# Fitting a minibinder to UPF0251 protein ACD_82C00001G0002

How do you cover a greasy surface that has charges along its rim? That was the problem posed by UPF0251 protein ACD_82C00001G0002, where nonpolar helical faces lay beside an exposed strand and several charged side chains. Every structure and outcome here came from computation, and none was measured.

The target sequence, possibly one domain of the protein: MVRPIRKRFLRGQPGAYYFKPQGIPLRNLEEVVLEADEFEALRLHDYCNLNQIDASGQMEISQPTFARTLDRAYKKIAKALVDGSAIKISSFDAEL

The starting 77-residue minibinder: EENEEILEFPLPNGKKLTITIVKGSPEVYKVIFKVIFKVMKELGFSKEVLLSFIESIAKYPAFKDLAKELFDELASQ

Modelled complex:
Amino acid sequence: MVRPIRKRFLRGQPGAYYFKPQGIPLRNLEEVVLEADEFEALRLHDYCNLNQIDASGQMEISQPTFARTLDRAYKKIAKALVDGSAIKISSFDAEL
Amino acid sequence: EENEEILEFPLPNGKKLTITIVKGSPEVYKVIFKVIFKVMKELGFSKEVLLSFIESIAKYPAFKDLAKELFDELASQ
């Protein structure tokens, strides 16, 4: 599907401006936001290779809460990959 | 915060993945790339797409070691 063209853009506006970044489609761009606790869960489990009991202990939360947090993170990433949407990752605040 | 980085990776069927990292450290990138690779494999993405992803991150010197790790993992499958 092509982007709709407003008729005022047909009045000779600079084409370079109008054809800005292919794939910068604010019209179809959905964004998922990976929250700080979700990122930390991924870091501990998938990057540091801690099991969920040890990882949850480092975050000072219960293992069931860690599991739900991790599951939310995976679902967000999978959705972005399936839909072709954006992932926004905020700066991680290590001090919490 | 104007210190955002935007990374784009082509996906099958004309789709693409866009990642916006705000004030990210190299560790933040490494975590996310490793997890994206894992999820892409679990979703059944082809080796060709997985290799393309690895090559995209490998062009950045800070991520060459990660790219090699992911490539070795893919080759061991």

The binder paired its second strand with the target's strand at Ile87 and Ile89, and laid its first helix across the target's helices. Each variant made replacements in the current lead, initially this design, and was compared with it.

## L11I and V22Q

The binder's Leu11 rested on target Leu81, while Val22 made backbone hydrogen bonds to target Ile89 and Ser91. Predicted affinity was essentially unchanged, and the lead stayed. The binder shifted and Gln22 found no steady partner, but Ile11 still met Leu81, suggesting that either nonpolar shape could serve.

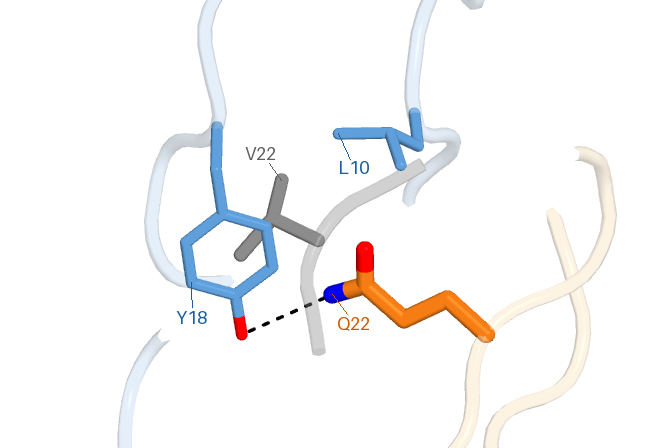
V22Q near target Leu10 and Tyr18, with the old binder overlaid on the new pose (old side chain gray, new orange, target blue). Only one of the repeated predictions is pictured each time, with dashes for its possible hydrogen bonds; the description keeps to bonds found in a majority of the models.

## K30V and M40V

In the binder's first helix, Lys30 lay against target Tyr47 and Met40 against target Leu81. With both replaced, predicted binding was much weaker. The valines kept those partners, but the binder moved and lost a backbone bond to target Ile89. Valine's poor fit in helices may have contributed.

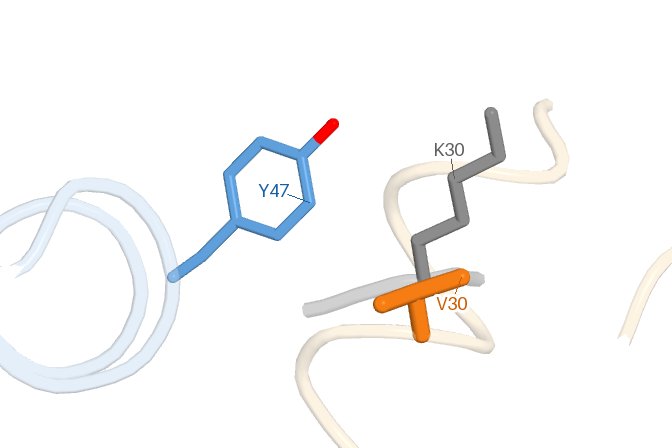
K30V beside target Tyr47.

## E27F and I36Y

Binder Glu27 formed a salt bridge with target Arg43 and touched Tyr47; binder Ile36 only grazed target Ile77 and Leu81. Predicted affinity fell sharply. Phe27 met the target's Phe39 and Arg43, and Tyr36 its Ile77, Leu81 and Ile87. However, the salt bridge was gone and binder Leu17 lost packing, perhaps crowded by the tyrosine.

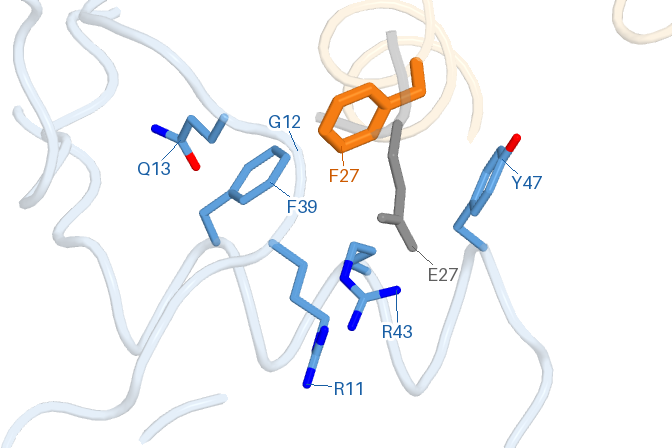
E27F with target residues including Phe39, Arg43 and Tyr47.

## V22A and V31A

Binder Val22 bonded through its backbone to target Ile89 and Ser91, and Val31 nestled among target Phe39, Leu42, Arg43 and Tyr47. The alanines gave weaker predicted binding. Ala22 lost its bonds and Ala31 no longer reached Leu42, so a methyl group was possibly too small for that hollow.

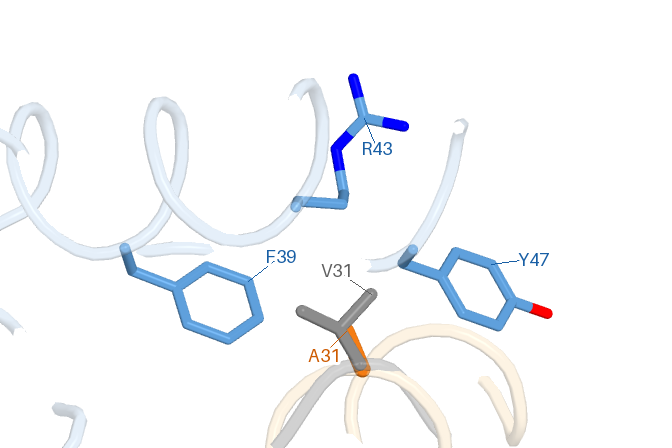
V31A by target Phe39, Arg43 and Tyr47, with the old binder overlaid on the new pose.

## T20I and K38R

Binder Thr20 paired its backbone with target Ile87 and Ile89. Binder Lys38 made a salt bridge to target Asp46 and a hydrogen bond to Tyr74. Predicted affinity was higher, and this variant became the current lead.

Ile20 kept the pairing and added packing on target Lys88, which also gained a salt bridge from binder Glu4. Arg38 gave up Tyr74 but held both the side chain and backbone of Asp46. Isoleucine suits strands, and arginine can donate hydrogen bonds in several directions, so either could have helped.

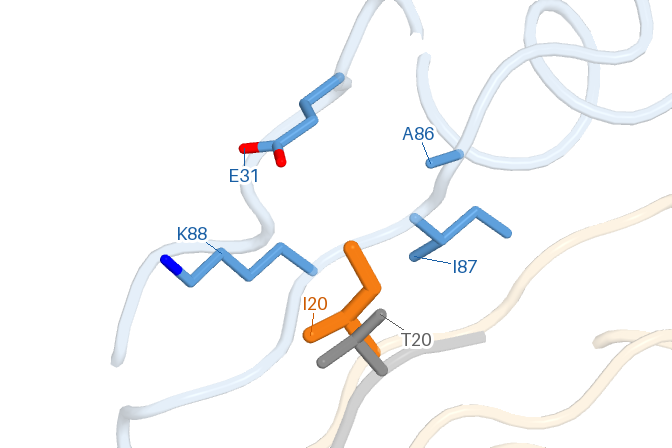
T20I among target Glu31, Ala86, Ile87 and Lys88, with the old binder overlaid on the new pose.

## E5K and F33V

Binder Glu5 brushed target Phe9 and Phe19, and binder Phe33 sat against that same Phe19. This pair lowered predicted affinity greatly. Neither new residue held a steady contact, and binder Leu7 and Tyr29 also left Phe19. Losing the aromatic ring may have disturbed the interface or the binder's own core.

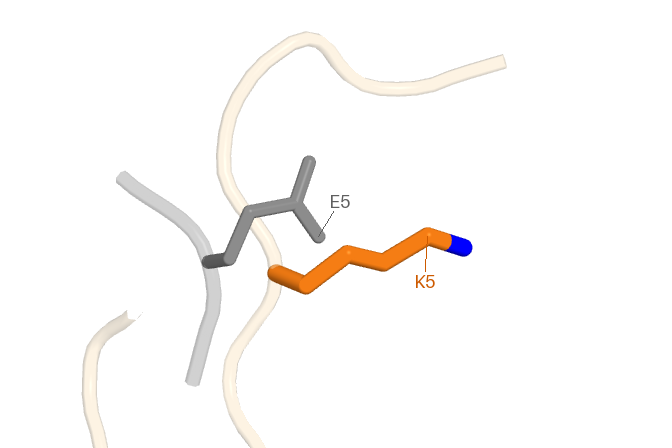
E5K, with the old binder overlaid on the new pose and no target residue near enough to draw.

## Y29L and V39W

The binder's Tyr29 touched target Phe19, and its Val39 fitted against target Ile77, Ala78 and Leu81. Predicted binding was far weaker. Leu29 lost contact, Trp39 traded Leu81 for target Tyr74, and binder Glu27 lost its salt bridge. Tryptophan was plausibly too bulky between the helices.

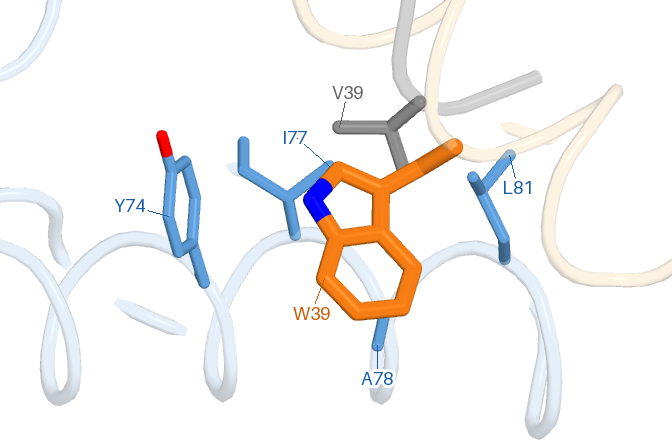
V39W against target Tyr74, Ile77, Ala78 and Leu81.

## V22R and K34L

In the current lead, Val22 bonded to the backbone of target Ile89 and touched Ser90. Binder Lys34 lay on target Asp46 and Tyr47, hydrogen bonding to the Asp46 backbone. Stronger predicted binding made this variant the current lead.

Arg22 now reached target Ala94. Leu34 kept both neighbors without the hydrogen bond, perhaps offering the tyrosine ring a better nonpolar partner. Binder Tyr29 and Phe63 left target Phe19, so those contacts appeared dispensable.

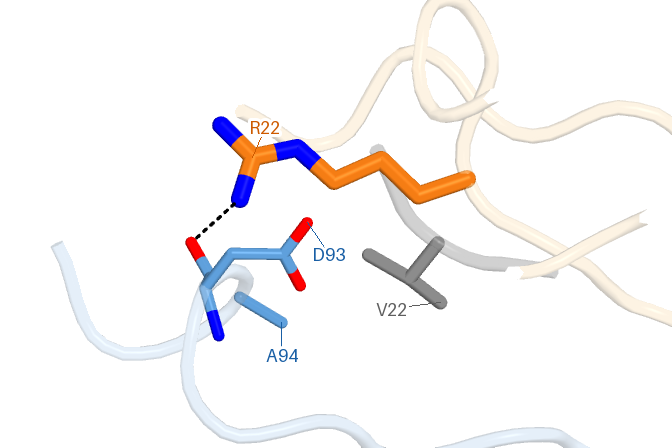
V22R near target Asp93 and Ala94, with the old binder overlaid on the new pose.

## I32V and K68R

Binder Ile32 leaned on target Ile89, while binder Lys68 had no steady partner. Predicted affinity hardly moved, and the lead was retained. Val32 touched target Phe39 and Ile89, and Arg68 remained free. A slightly smaller nonpolar side chain apparently sufficed at position 32.

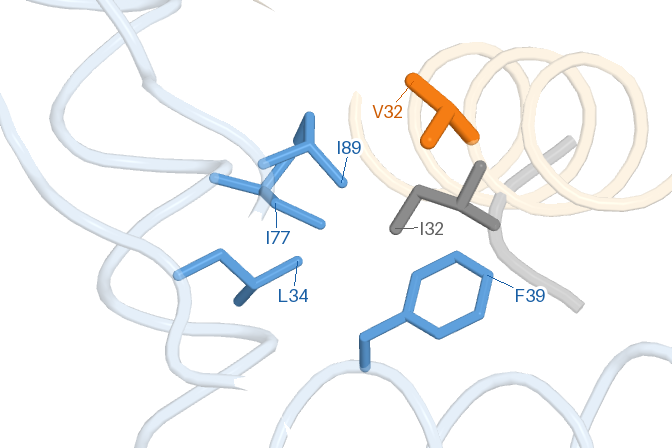
I32V among target Leu34, Phe39, Ile77 and Ile89.

## F9I and L34K

Binder Phe9 made no steady target contact, and binder Leu34 covered target Asp46 and Tyr47. The variant had much lower predicted affinity. Lys34 kept only Tyr47, and binder Glu27 slipped off that ring. This fitted a preference for leucine, although Ile9, still without a target partner, might have upset the binder's fold.

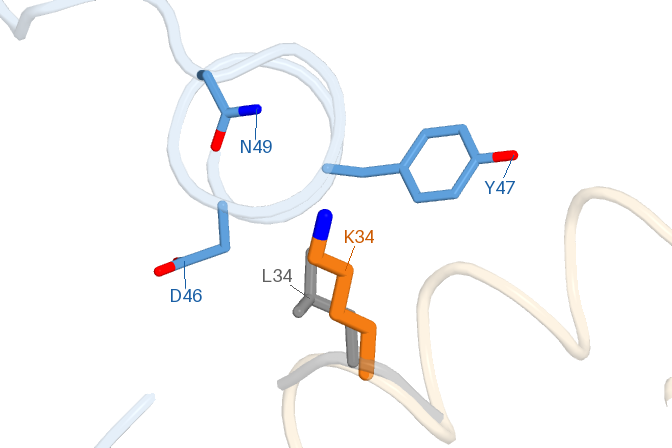
L34K beside target Asp46, Tyr47 and Asn49.

## L17K and V35S

Binder Leu17 sat on target Ala80, Leu81 and Ile87, and binder Val35 on target Leu42, Asp46, Tyr74 and Ile77. Predicted binding weakened markedly. Lys17 managed only a hydrogen bond to the Ala80 backbone, and Ser35 retained only Leu42. Polar groups probably could not make up for the lost nonpolar burial.

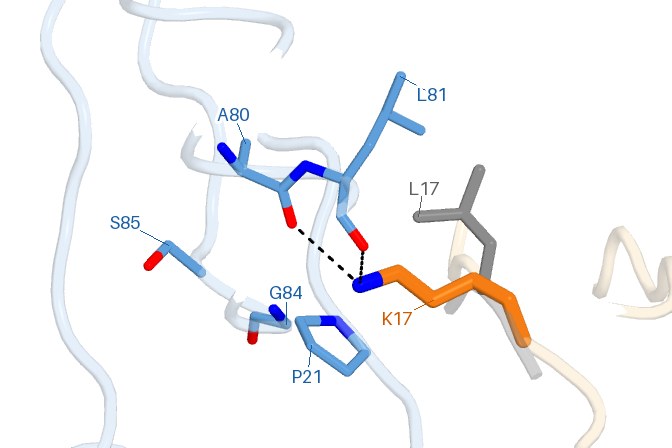
L17K near target Ala80, Leu81 and Gly84, with the old binder overlaid on the new pose.

## I36A and L66V

Binder Ile36 now contacted target Leu81, whereas binder Leu66 had no lasting target contact. Predicted affinity was lower. Val66 stayed clear, Ala36 scarcely reached the target, and binder Leu11, Leu17 and Leu43 all lost Leu81. Ile36 may have supported that whole cluster.

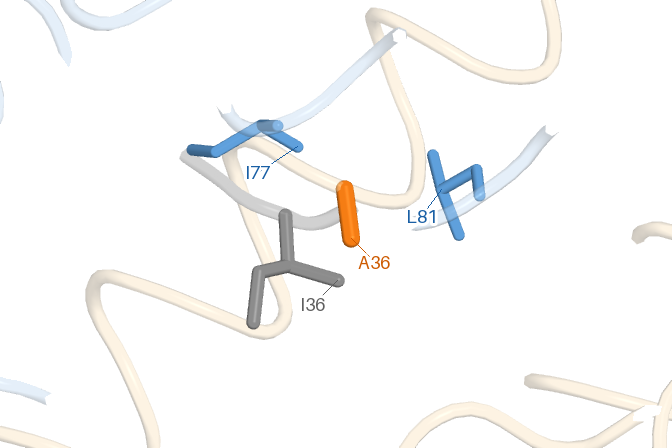
I36A facing target Ile77 and Leu81.

## R22V and I32V

The binder's Arg22 touched target Ala94, and its Ile32 touched target Ile89. These replacements weakened predicted binding. Val22 exchanged Ala94 for a backbone bond to target Ser91, while Val32 again met target Phe39 and Ile89. Because I32V had been tolerated earlier, losing arginine's reach was the likelier cause.

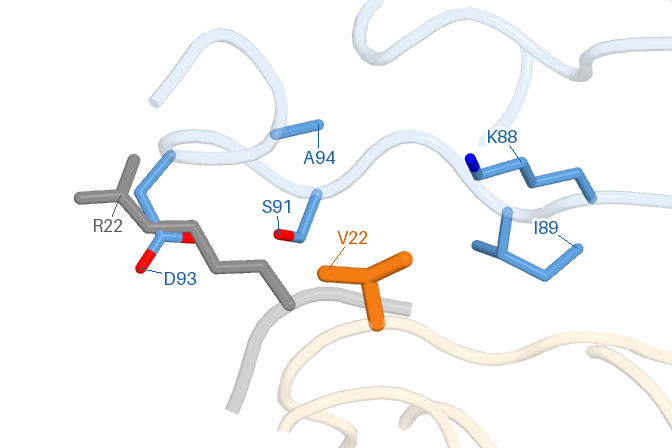
R22V near target Ile89, Ser91, Asp93 and Ala94.

## I6M and E8K

On the binder's first strand, Ile6 skimmed target Lys20, and Glu8 skimmed target Tyr18 and Phe19. Predicted binding was about the same, leaving the lead in place. Met6 remained marginal and Lys8 had no steady partner, suggesting that these peripheral positions contributed little.

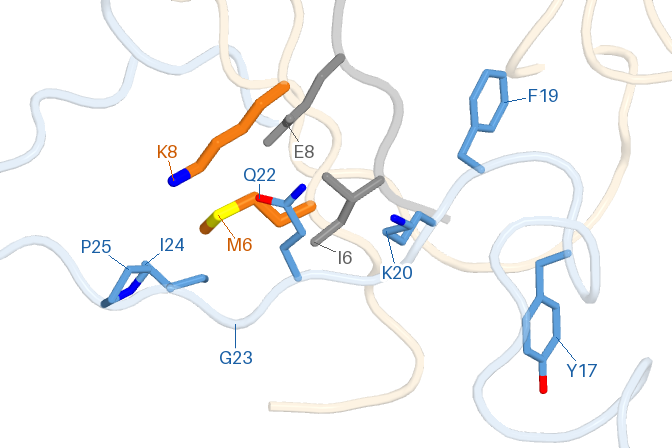
E8K and I6M near target residues including Tyr17, Phe19 and Lys20.

## I20V and K23I

Binder Ile20 packed against target Glu31 and Lys88 while pairing with Ile87 and Ile89; binder Lys23 had no steady contact. Predicted affinity dropped. Val20 preserved the pairing and Lys88 but lost Glu31, and Ile23 found no partner. The shorter strand residue or a nonpolar group in the loop could have been responsible.

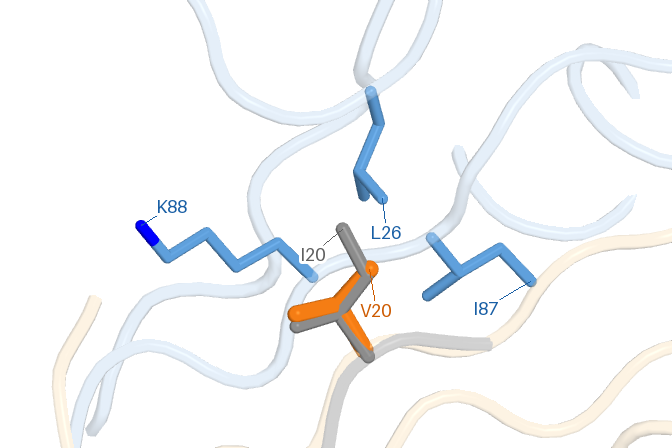
I20V by target Leu26, Ile87 and Lys88, with the old binder overlaid on the new pose.

## I19L and V39I

Binder Ile19 met target Ile89, and binder Val39 met target Ile77, Ala78 and Leu81. No clear change in predicted affinity followed, so the lead stood. Leu19 switched to target Ile87 and Ile39 added target Tyr74, while binder Arg38 lost its salt bridge. Gains and losses may have balanced.

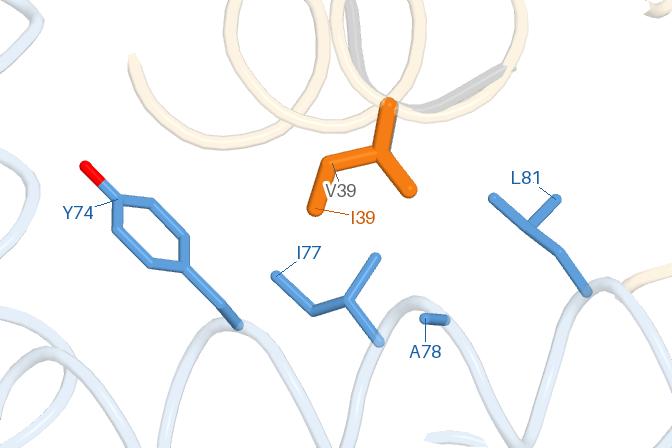
V39I against target Tyr74, Ile77, Ala78 and Leu81, with the old binder overlaid on the new pose.

## R22M and M40P

Binder Arg22 lay against target Ala94, and binder Met40 against target Leu81. Predicted binding became much weaker. Neither replacement kept a steady contact, and binder Glu27 lost target Arg43 and Tyr47. Proline, lacking a backbone NH, probably distorted the helix, though removing arginine may have added to the cost.

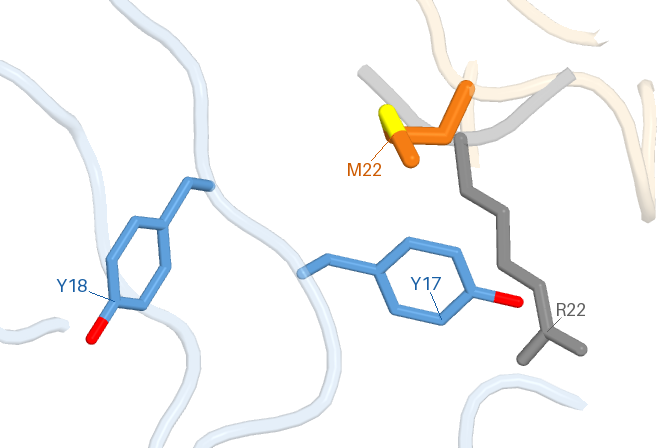
R22M near target Tyr17 and Tyr18, with the old binder overlaid on the new pose.

## L11N and K23I

The binder's Leu11 covered target Leu81, while its Lys23 was unengaged. The result was a large fall in predicted affinity. Ile23 found target Gly15 and Tyr17 in a shifted pose, but Asn11 and binder Leu17 both lost Leu81. A polar amide likely suited that patch poorly, although K23I had also accompanied an earlier decline.

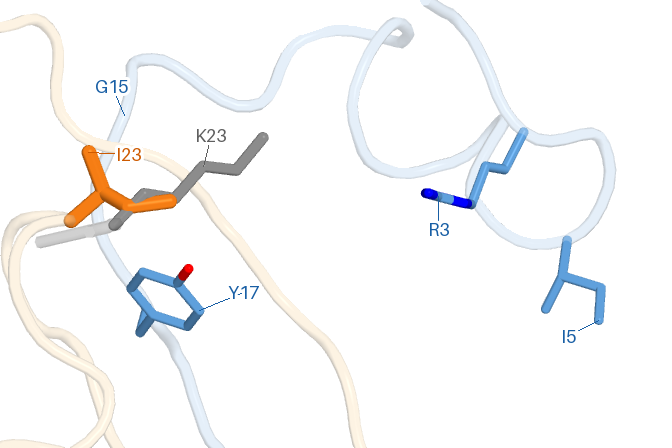
K23I with target Arg3, Ile5, Gly15 and Tyr17.

## L11K and K16E

Binder Leu11 again started on target Leu81, and binder Lys16 lightly touched target Gly84 and Ser85. Predicted affinity was far lower. Lys11 and Glu16 merely grazed target Pro21 and Gln22, respectively, and binder Thr18 lost its backbone pairing with target Ile87. This again suggested a need for nonpolar character at position 11, though the charge reversal could also have mattered.

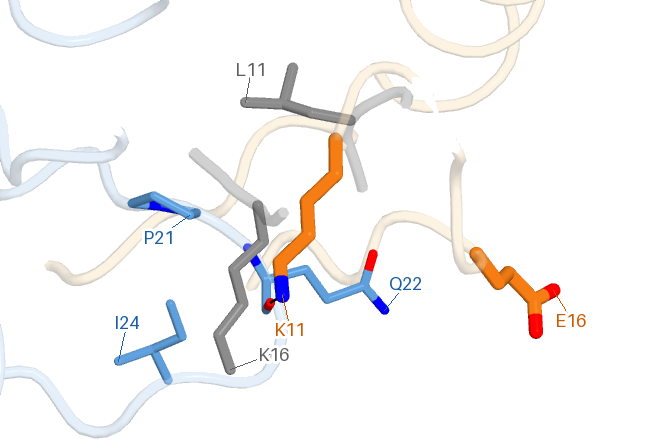
L11K and K16E near target Pro21, Gln22 and Ile24, with the old binder overlaid on the new pose.

## T20I, V22R, K34L and K38R together

The best design carried these four replacements, with a confidently modelled interface and higher predicted affinity than the start.

Its sequence: EENEEILEFPLPNGKKLTIIIRKGSPEVYKVIFLVIFRVMKELGFSKEVLLSFIESIAKYPAFKDLAKELFDELASQ

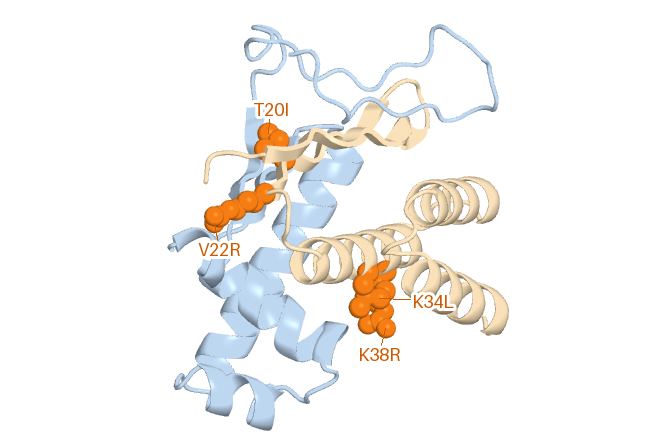
The final complex, with the target pale blue, the binder pale orange and the side chains differing from the start as orange spheres.

What did this target want? The predictions favored a paired strand beside a closely fitted nonpolar helix face. Binder Thr18 and Ile20 supplied backbone bonds to target Ile87 and Ile89. Medium-sized nonpolar side chains at binder positions 11, 17, 36, 39, 40 and 43 surrounded target Leu81, while valines at 31 and 35 covered the surface around target Leu42.

At the rim, the predictions favored binder Glu27 opposite target Arg43, Arg38 at target Asp46, Leu34 on target Tyr47 and Arg22 reaching target Ala94. Since replacements came in pairs, these individual preferences remained inferences.

Conservative nonpolar swaps at binder positions 11, 19, 32 and 39 were tolerated. The predictions argued against polar groups at 11, 17 or 35, alanine at 31 or 36, large aromatics at 36 or 39, and valine or proline in place of Met40.